Student: The target is an HTH asnC-type domain-containing protein: MDEIDRNITIALQLDGSAGLAELAKVAGLSVSATAERVKRLEERGVIRGWRADIDPVAAGCPLLVHILVTVAPGRDEAAFRKAMRRQEAVLECHAITGDWTYLLKVRLADLPALDAFLNDELRAQSGVQRVETLLAIATVKETSILPVSPATEE

The starting design is a 94-residue minibinder: GLVVKRIVDGWSVRLELEIERDENGHEFIQAFIEIIPEGADLEDEDADIFDLRLRKDNRISEDQAYEKAAKAVFEAIDIYVVFLNAENAAKAAQ

Folding the sequences together gives this model.
């Protein structure tokens, strides 16, 4: 990604609704050349999609939970990964180092939803051996904005 | 263990916390939560009951670990009680 592409991606992360004229100013290009740059960023997968950033409380998902899970290796682990990919409440699922095998980030409506998820979607899943819940006391920062360098730097 | 009884916006909440050990020797906090309308009798009323295994903070004393867990659980209870009261208000308006 060159300097122009970096500047375009920075601008788009700050305002995903920025028009081509605004992006062209940032890029130092014509509108048509800027449109081609954005199209290429999408085609290359640098821009993975376009979405609104929604307040979780307003969306009905105010409960943030991280969950540590141990899953038996082999076919149970493959099935677990597939199940987690399909779960809408699961925003992240990472295989991790240490005493646990997976870390989940989960957004849910409330305690009944959490209870149902733990029992029906995790503990009921074949090969799940351990489940521990990390309830958020406070969210100090939660963002998907990436620290893209604005230009070639030293 | 720790037992906390609290009234939250018209609901009687009982929280029981106990440090337990799983089959692999790892300590966790077992959280048992009972929620009923304020003034209701548990024998005469269906309680909302939740049972959670919480990660224990091993960097602090057991008393501090209980207090930290209780704080986190009551944040989640506050979320649920808002829903319960909104639901009751909707029923009363019908």
């Amino acid at each position: 990604m060159d300097e122009i592409d970096r500047n375009i991606t920075i601008a788009l992360q700050l305002d995903g609704s920025a028009g081509l004229a605004e992006l062209a100013k940032v890029a130092g290009l014509s509108v048509s050349a800027t449109a081609e740059r954005v199209k290429r960023l999408e085609e290359r997968g640098v821009i993975r999609g376009w979405r609104a950033d929604i307040d979780p409380v307003a969306a009905g998902c105010p409960l943030l939970v991280h969950i540590l899970v141990t899953v038996a290796p082999g076919r149970d682990e493959a099935a677990f990964r597939k199940a987690m990919r399909r779960q809408e409440a699961v925003l992240e699922c990472h295989a991790i180092t240490g005493d646990w095998t997976y870390l989940l980030k989960v957004r849910l409506a409330d305690l009944p939803a959490l209870d149902a998820f733990l029992n029906d979607e995790l503990r009921a899943q074949s090969g799940v051996q351990r489940v521990e819940t990390l309830l958020a006391i406070a969210t100090v920062k939660e963002t998907s904005i990436l620290p893209v360098s604005p230009a070639t730097e030293e | 263990g720790l037992v906390v009884k609290r009234i939250v916006d018209g609901w009687s909440v009982r929280l029981e916390l106990e440090i337990e050990r799983d089959e692999n020797g790892h300590e966790f906090i077992q959280a048992f939560i009972e929620i009923i309308p304020e003034g209701a009798d548990l024998e005469d009323e269906d309680a909302d009951i939740f049972d959670l295994r919480l990660r224990k903070d091993n960097r602090i004393s057991e008393d501090q670990a209980y207090e930290k867990a209780a704080k986190a659980v009551f944040e989640a209870i506050d979320i649920y009680v808002v829903f319960l009261n909104a639901e009751n208000a909707a029923k009363a308006a019908q």

How does it sit on the target?

Tutor: Every structure and binding outcome here is computed, not measured. The binder's fourth strand and the following loop form backbone hydrogen bonds with target Thr133. Along that strand, Phe50, Leu52 and Leu54 meet target Leu111, Leu114 and Leu135 respectively. The binder's first helix covers a surface running from target Ile137 to Pro62 and Asp110, while binder Asp22 and Arg55 form salt bridges. This design is the first incumbent, the best so far.

Student: In the model, does changing binder Asp22 to Leu tighten or loosen the complex?

Tutor: It loosens the modelled complex. Asp22, on the second strand, pairs with target Arg130. The variant cannot be placed reliably, but leucine has no charge, so losing that salt bridge is a likely cause.

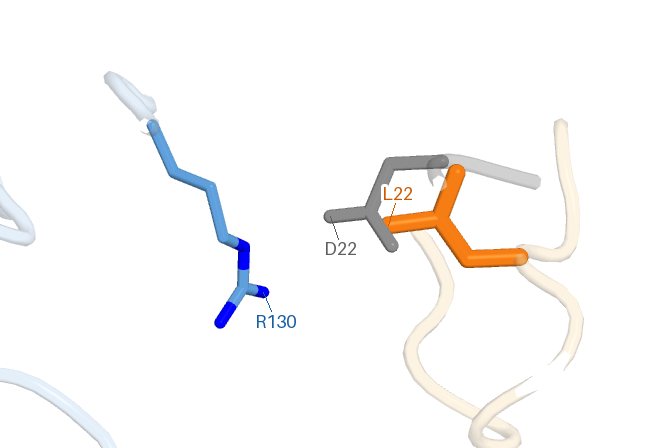
Asp22 to Leu beside target Arg130, with the old side chain gray, the new one orange and target residues blue. Here and below, any dashes link polar atoms that lie close in one sampled model; the text counts only contacts that most of the models share.

Student: If binder Leu54 went to Pro, would binding suffer?

Tutor: Yes, predicted binding suffers greatly, with no dependable pose. Leu54 rests against target Thr133 and Leu135. Proline lacks a backbone amide hydrogen and suits strands poorly, so it may disturb both packing and strand pairing.

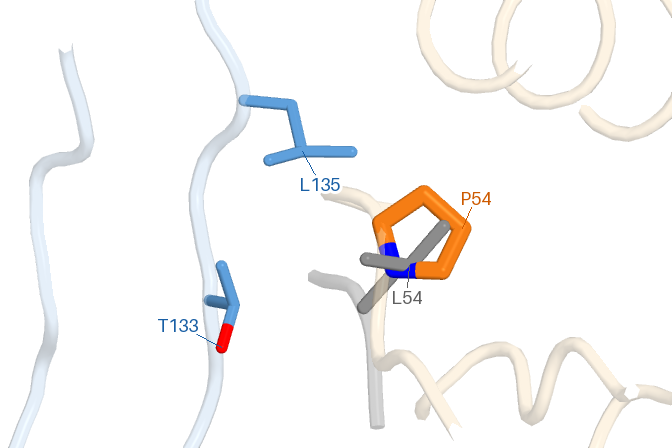
Leu54 to Pro, laid onto the earlier design's pose, with target Thr133 and Leu135.

Student: Is a variant with binder Arg53 to His and Tyr80 to Leu going to bind worse?

Tutor: Yes, it is predicted to. Arg53 bonds to target Thr133 through its backbone, and the helix's Tyr80 lies against target Asp110 and Pro112. The new contacts are uncertain, and neither substitution can be blamed alone.

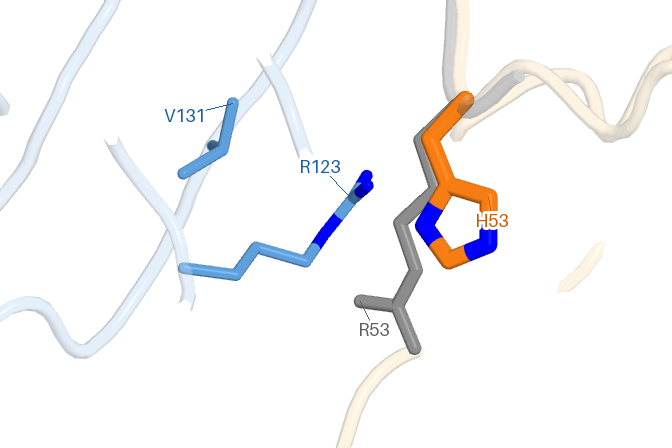
Arg53 to His, with target Arg123 and Val131.

Student: Describe how binder Lys68 to Val with Ile77 to Tyr compares with the incumbent.

Tutor: Computed binding is far weaker. Both sit in the helix, where Lys68 leans on target Ile137 and Ile77 grazes target Leu111. Valine suits helices poorly and tyrosine adds bulk, so either could hurt, but no trustworthy pose settles it.

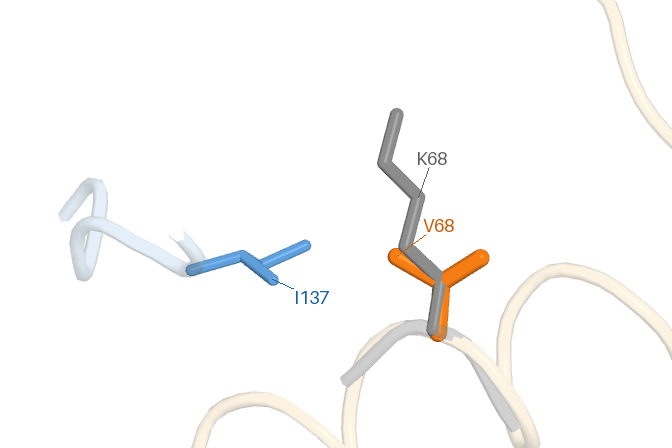
Lys68 to Val, superimposed on the earlier design's pose, with target Ile137.

Student: Does binder Phe50 to Trp raise, lower or preserve binding?

Tutor: It sharply lowers predicted binding. Phe50 fits against target Leu111, Pro112 and Asp115. The larger ring may not fit that space, though its placement is unresolved.

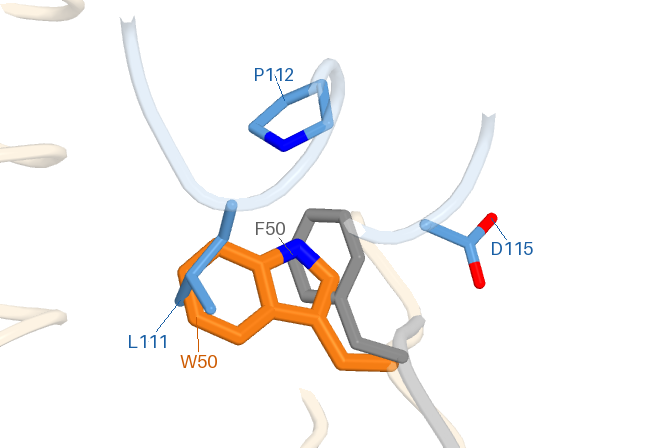
Phe50 to Trp, laid onto the earlier design's pose, with target Leu111, Pro112 and Asp115.

Student: Does Phe50 to Met make a stronger binder than the incumbent, or a weaker one?

Tutor: A much weaker one in the model, with no reliable pose. Methionine is hydrophobic but flexible. Taken with tryptophan, this suggests that the patch around target Leu111 prefers phenylalanine's particular size and flat shape.

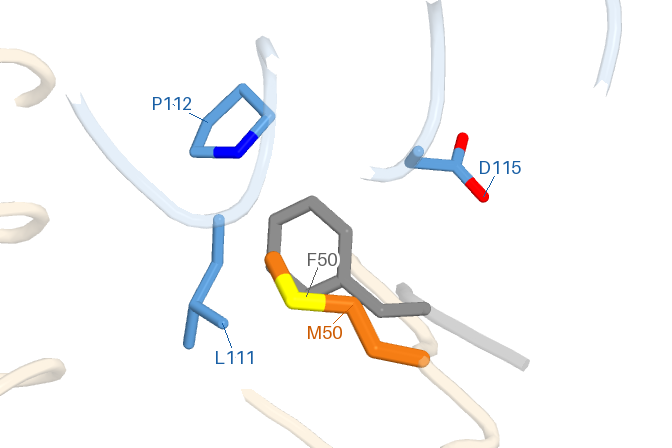
Phe50 to Met, with target Leu111, Pro112 and Asp115.

Student: Does binder Lys68 to Ala tighten or loosen the complex?

Tutor: It loosens the predicted complex and leaves its arrangement uncertain. Lysine's long hydrocarbon stem can pack like a nonpolar side chain, and alanine is probably too short to replace it against target Ile137.

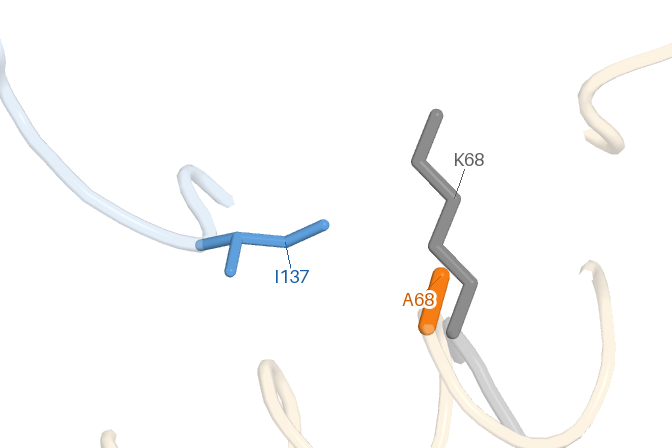
Lys68 to Ala, with target Ile137.

Student: Would binding suffer with binder Leu54 to Met and Glu75 to Lys?

Tutor: Yes, severely, according to the prediction. Leu54 covers target Thr133 and Leu135, whereas Glu75 on the helix only brushes target Ile137. Losing leucine's branched shape may matter, but this trial neither separates the substitutions nor yields a credible pose.

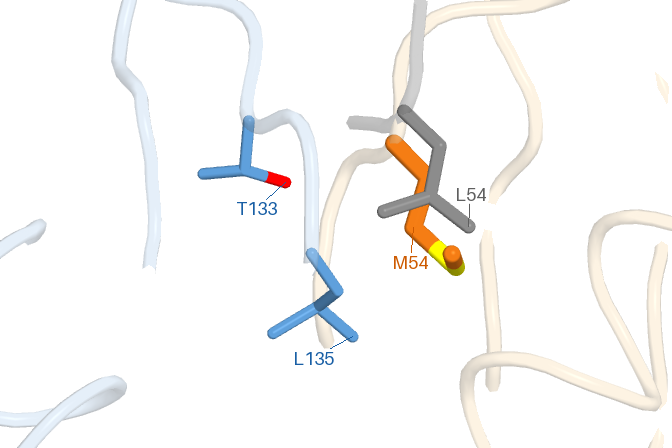
Leu54 to Met, with target Thr133 and Leu135.

Student: Will the variant with binder Phe50 to Arg and Ile77 to Val bind worse?

Tutor: Yes, far worse in the model, which cannot place it confidently. Arginine would bring charge to the ring's seat on target Leu111 and Pro112, and nearby target Asp115 apparently offers no rescue. Shortening Ile77 may also contribute.

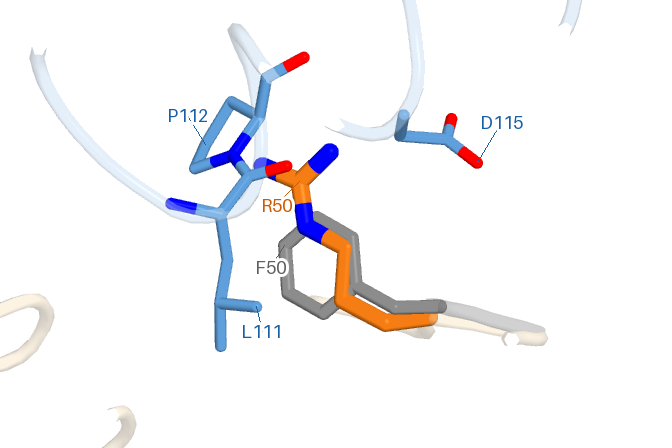
Phe50 to Arg, overlaid on the earlier design's pose, with target Leu111, Pro112 and Asp115.

Student: How does binder Arg53 to Asn with Tyr80 to Thr compare with the incumbent?

Tutor: It is predicted to bind more tightly, and both substitutions carry forward. Asn53 keeps the backbone bond to target Thr133. Where tyrosine lies on target Asp110 and Pro112, Thr80 meets Asp110 and Leu111 and hydrogen bonds to the latter's backbone. That bond could explain the gain, though neither substitution is tested alone.

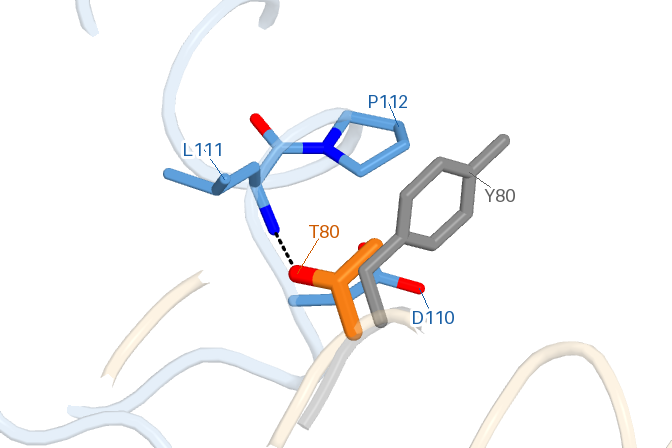
Tyr80 to Thr, with target Asp110, Leu111 and Pro112.

Student: Does binder Ile77 to Tyr by itself raise, lower or preserve binding?

Tutor: It greatly lowers computed binding, leaving no clear pose. Isoleucine's marginal contact with target Leu111 doesn't explain so large a loss. Perhaps tyrosine disrupts how the helix packs within the binder.

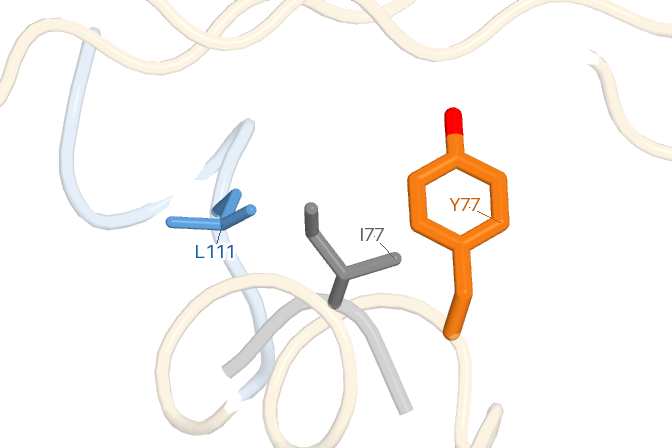
Ile77 to Tyr, laid onto the earlier design's pose, with target Leu111.

Student: With binder Glu27 to Asp and Ile35 to Ser, is binding stronger or weaker?

Tutor: Much weaker, the model predicts, and the placement is unreliable. These third-strand residues only skim target Glu132 and Leu111 respectively, so the contacts offer little explanation. Serine might weaken the binder's hydrophobic core, but the effects are not separated.

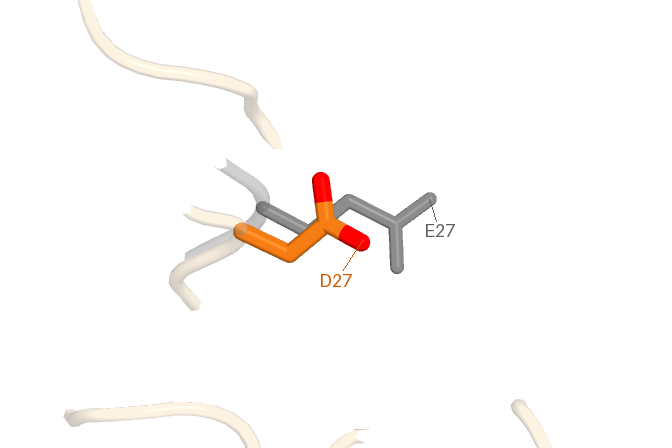
Glu27 to Asp, superimposed on the earlier design's pose, with no target residue close enough to draw.

Student: Does binder Ile79 to Pro tighten or loosen the complex?

Tutor: It loosens the modelled complex. Ile79 touches target Pro62 and Leu63, while proline keeps only Pro62, and binder Thr80 loses its packing against target Asp110. Shorter reach and a distorted helix are both plausible causes.

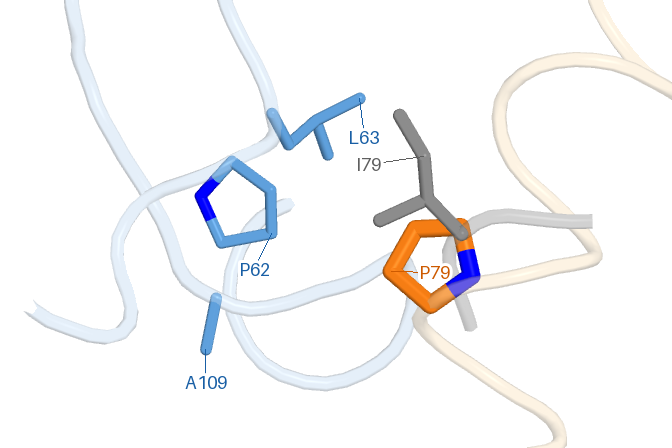
Ile79 to Pro, with target Pro62, Leu63 and Ala109.

Student: If binder Lys68 went to Phe and Val73 to Trp, would binding suffer?

Tutor: Yes, it is expected to suffer badly. Lys68 lies against target Ile137, and Val73 scarcely reaches target Leu135. Two bulky rings may crowd the helix, although without a dependable pose that remains conjecture.

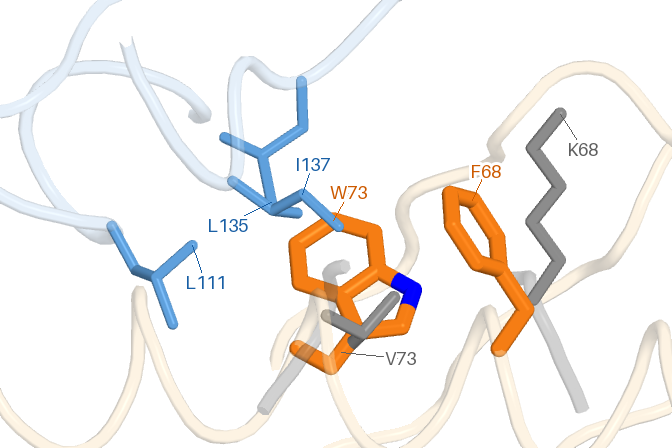
Val73 to Trp and Lys68 to Phe, with target Leu111, Leu135 and Ile137.

Student: Is the variant with binder Asn53 to Glu and Glu75 to Lys going to bind worse?

Tutor: No, better in the prediction, and it becomes the incumbent. Glu53 retains the backbone bond to target Thr133. Lys75 packs against target Ile137, which glutamate only grazes. Either substitution could be responsible, but seeing Lys75 accepted here points to Met54 as the likelier problem in their shared trial.

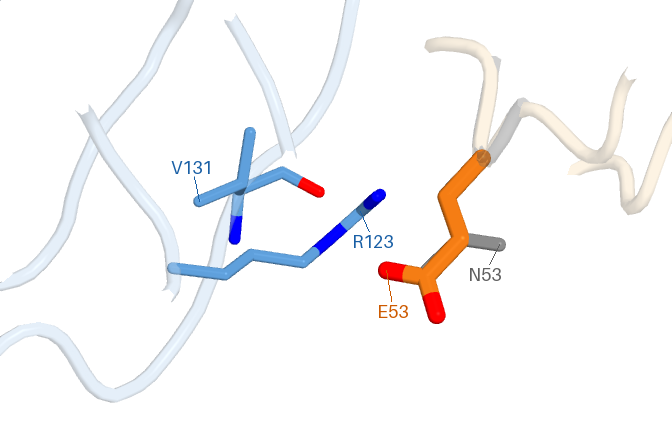
Asn53 to Glu, with target Arg123 and Val131.

Student: Describe how binder Arg55 to Gly compares with the incumbent.

Tutor: Modelled binding is tighter, so glycine stays. This loop residue keeps its backbone bond to target Thr133, but gives up packing with target Leu68 and Leu134 and a salt bridge to target Glu132. Binder Phe28 also leaves Glu132, while binder Phe83 gains contact with target Asp110. Those changes don't readily explain the gain. Glycine's flexibility may let the loop settle more comfortably.

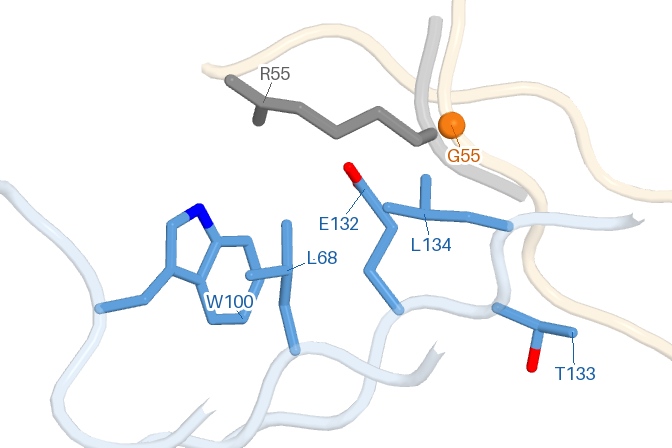
Arg55 to Gly, with target Leu68, Trp100, Glu132, Thr133 and Leu134.

Student: Do binder Ile33 to Phe and Ala72 to Glu raise, lower or preserve binding?

Tutor: Together they lower predicted binding steeply, with no convincing pose. The helix's Ala72 nestles against target Leu135 and Ile137, probably a poor place for a larger, charged residue. Ile33, on the third strand, hardly meets target Leu111, but enlarging it could also cause crowding.

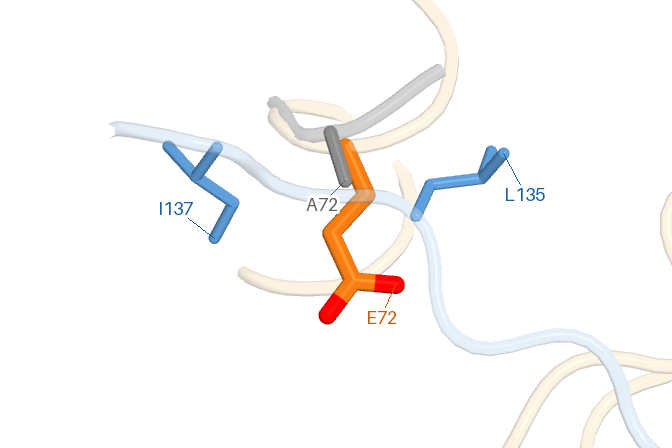
Ala72 to Glu, with target Leu135 and Ile137.

Student: Which describes binder Phe83 to Asn, stronger binding or weaker?

Tutor: Stronger in the model, and the substitution is kept. On the helix, Phe83 lies across target Gly60, Pro62, Ala109 and Asp110. Asparagine instead hydrogen bonds to Asp110 and the backbone of Ala109, while binder Ile33 gains packing against target Leu111. This edge of the target seems to reward a polar partner.

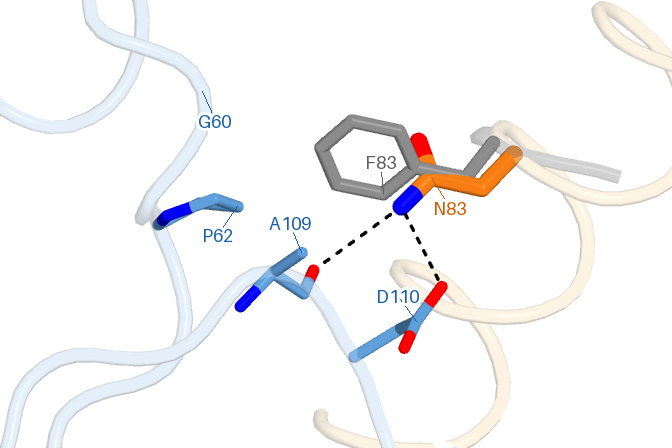
Phe83 to Asn, with target Gly60, Pro62, Ala109 and Asp110.

Student: Which design ranks best overall?

Tutor: The one carrying Arg53 to Glu, Arg55 to Gly, Glu75 to Lys, Tyr80 to Thr and Phe83 to Asn. It ranks far above the start, with a confidently predicted interface: GLVVKRIVDGWSVRLELEIERDENGHEFIQAFIEIIPEGADLEDEDADIFDLELGKDNRISEDQAYEKAAKAVFKAIDITVVNLNAENAAKAAQ

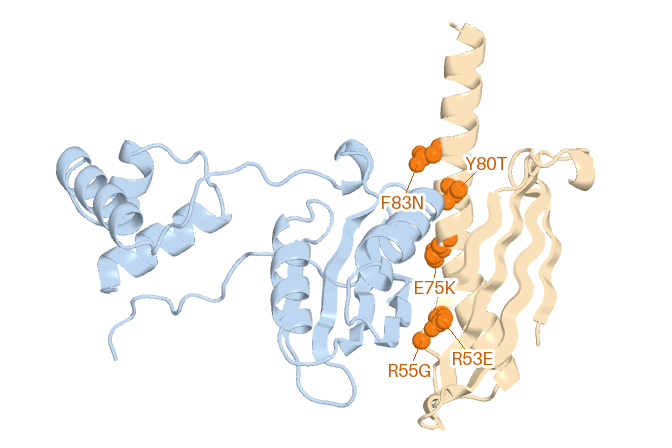
The whole final complex, with the target pale blue, the binder pale orange and side chains that differ from the start as orange spheres.

Student: What does this target want from a binder?

Tutor: The predictions favor a closely fitted hydrophobic strand, with binder Phe50 against target Leu111 and Pro112, Leu52 against target Leu114, and Leu54 against target Leu135. Binder positions 53 and 55 hold target Thr133 through their backbones, and neither needs arginine. Binder Asp22 supplies an acidic partner for target Arg130.

Along the binder's helix, they favor small Ala72 and Ala76 facing the target's leucines, long lysines at 68, 71 and 75 around target Ile137, and Ile79 against target Pro62 and Leu63. Binder positions 80 and 83 do best with compact polar side chains that hydrogen bond to the target's Ala109 to Leu111 stretch.

The predictions argue against proline in the contacting strand or helix, replacing binder Phe50 even with tryptophan or methionine, and tyrosine at binder position 77. Charge at binder position 72 and bulk at 73 also look risky, though that evidence comes only from paired substitutions.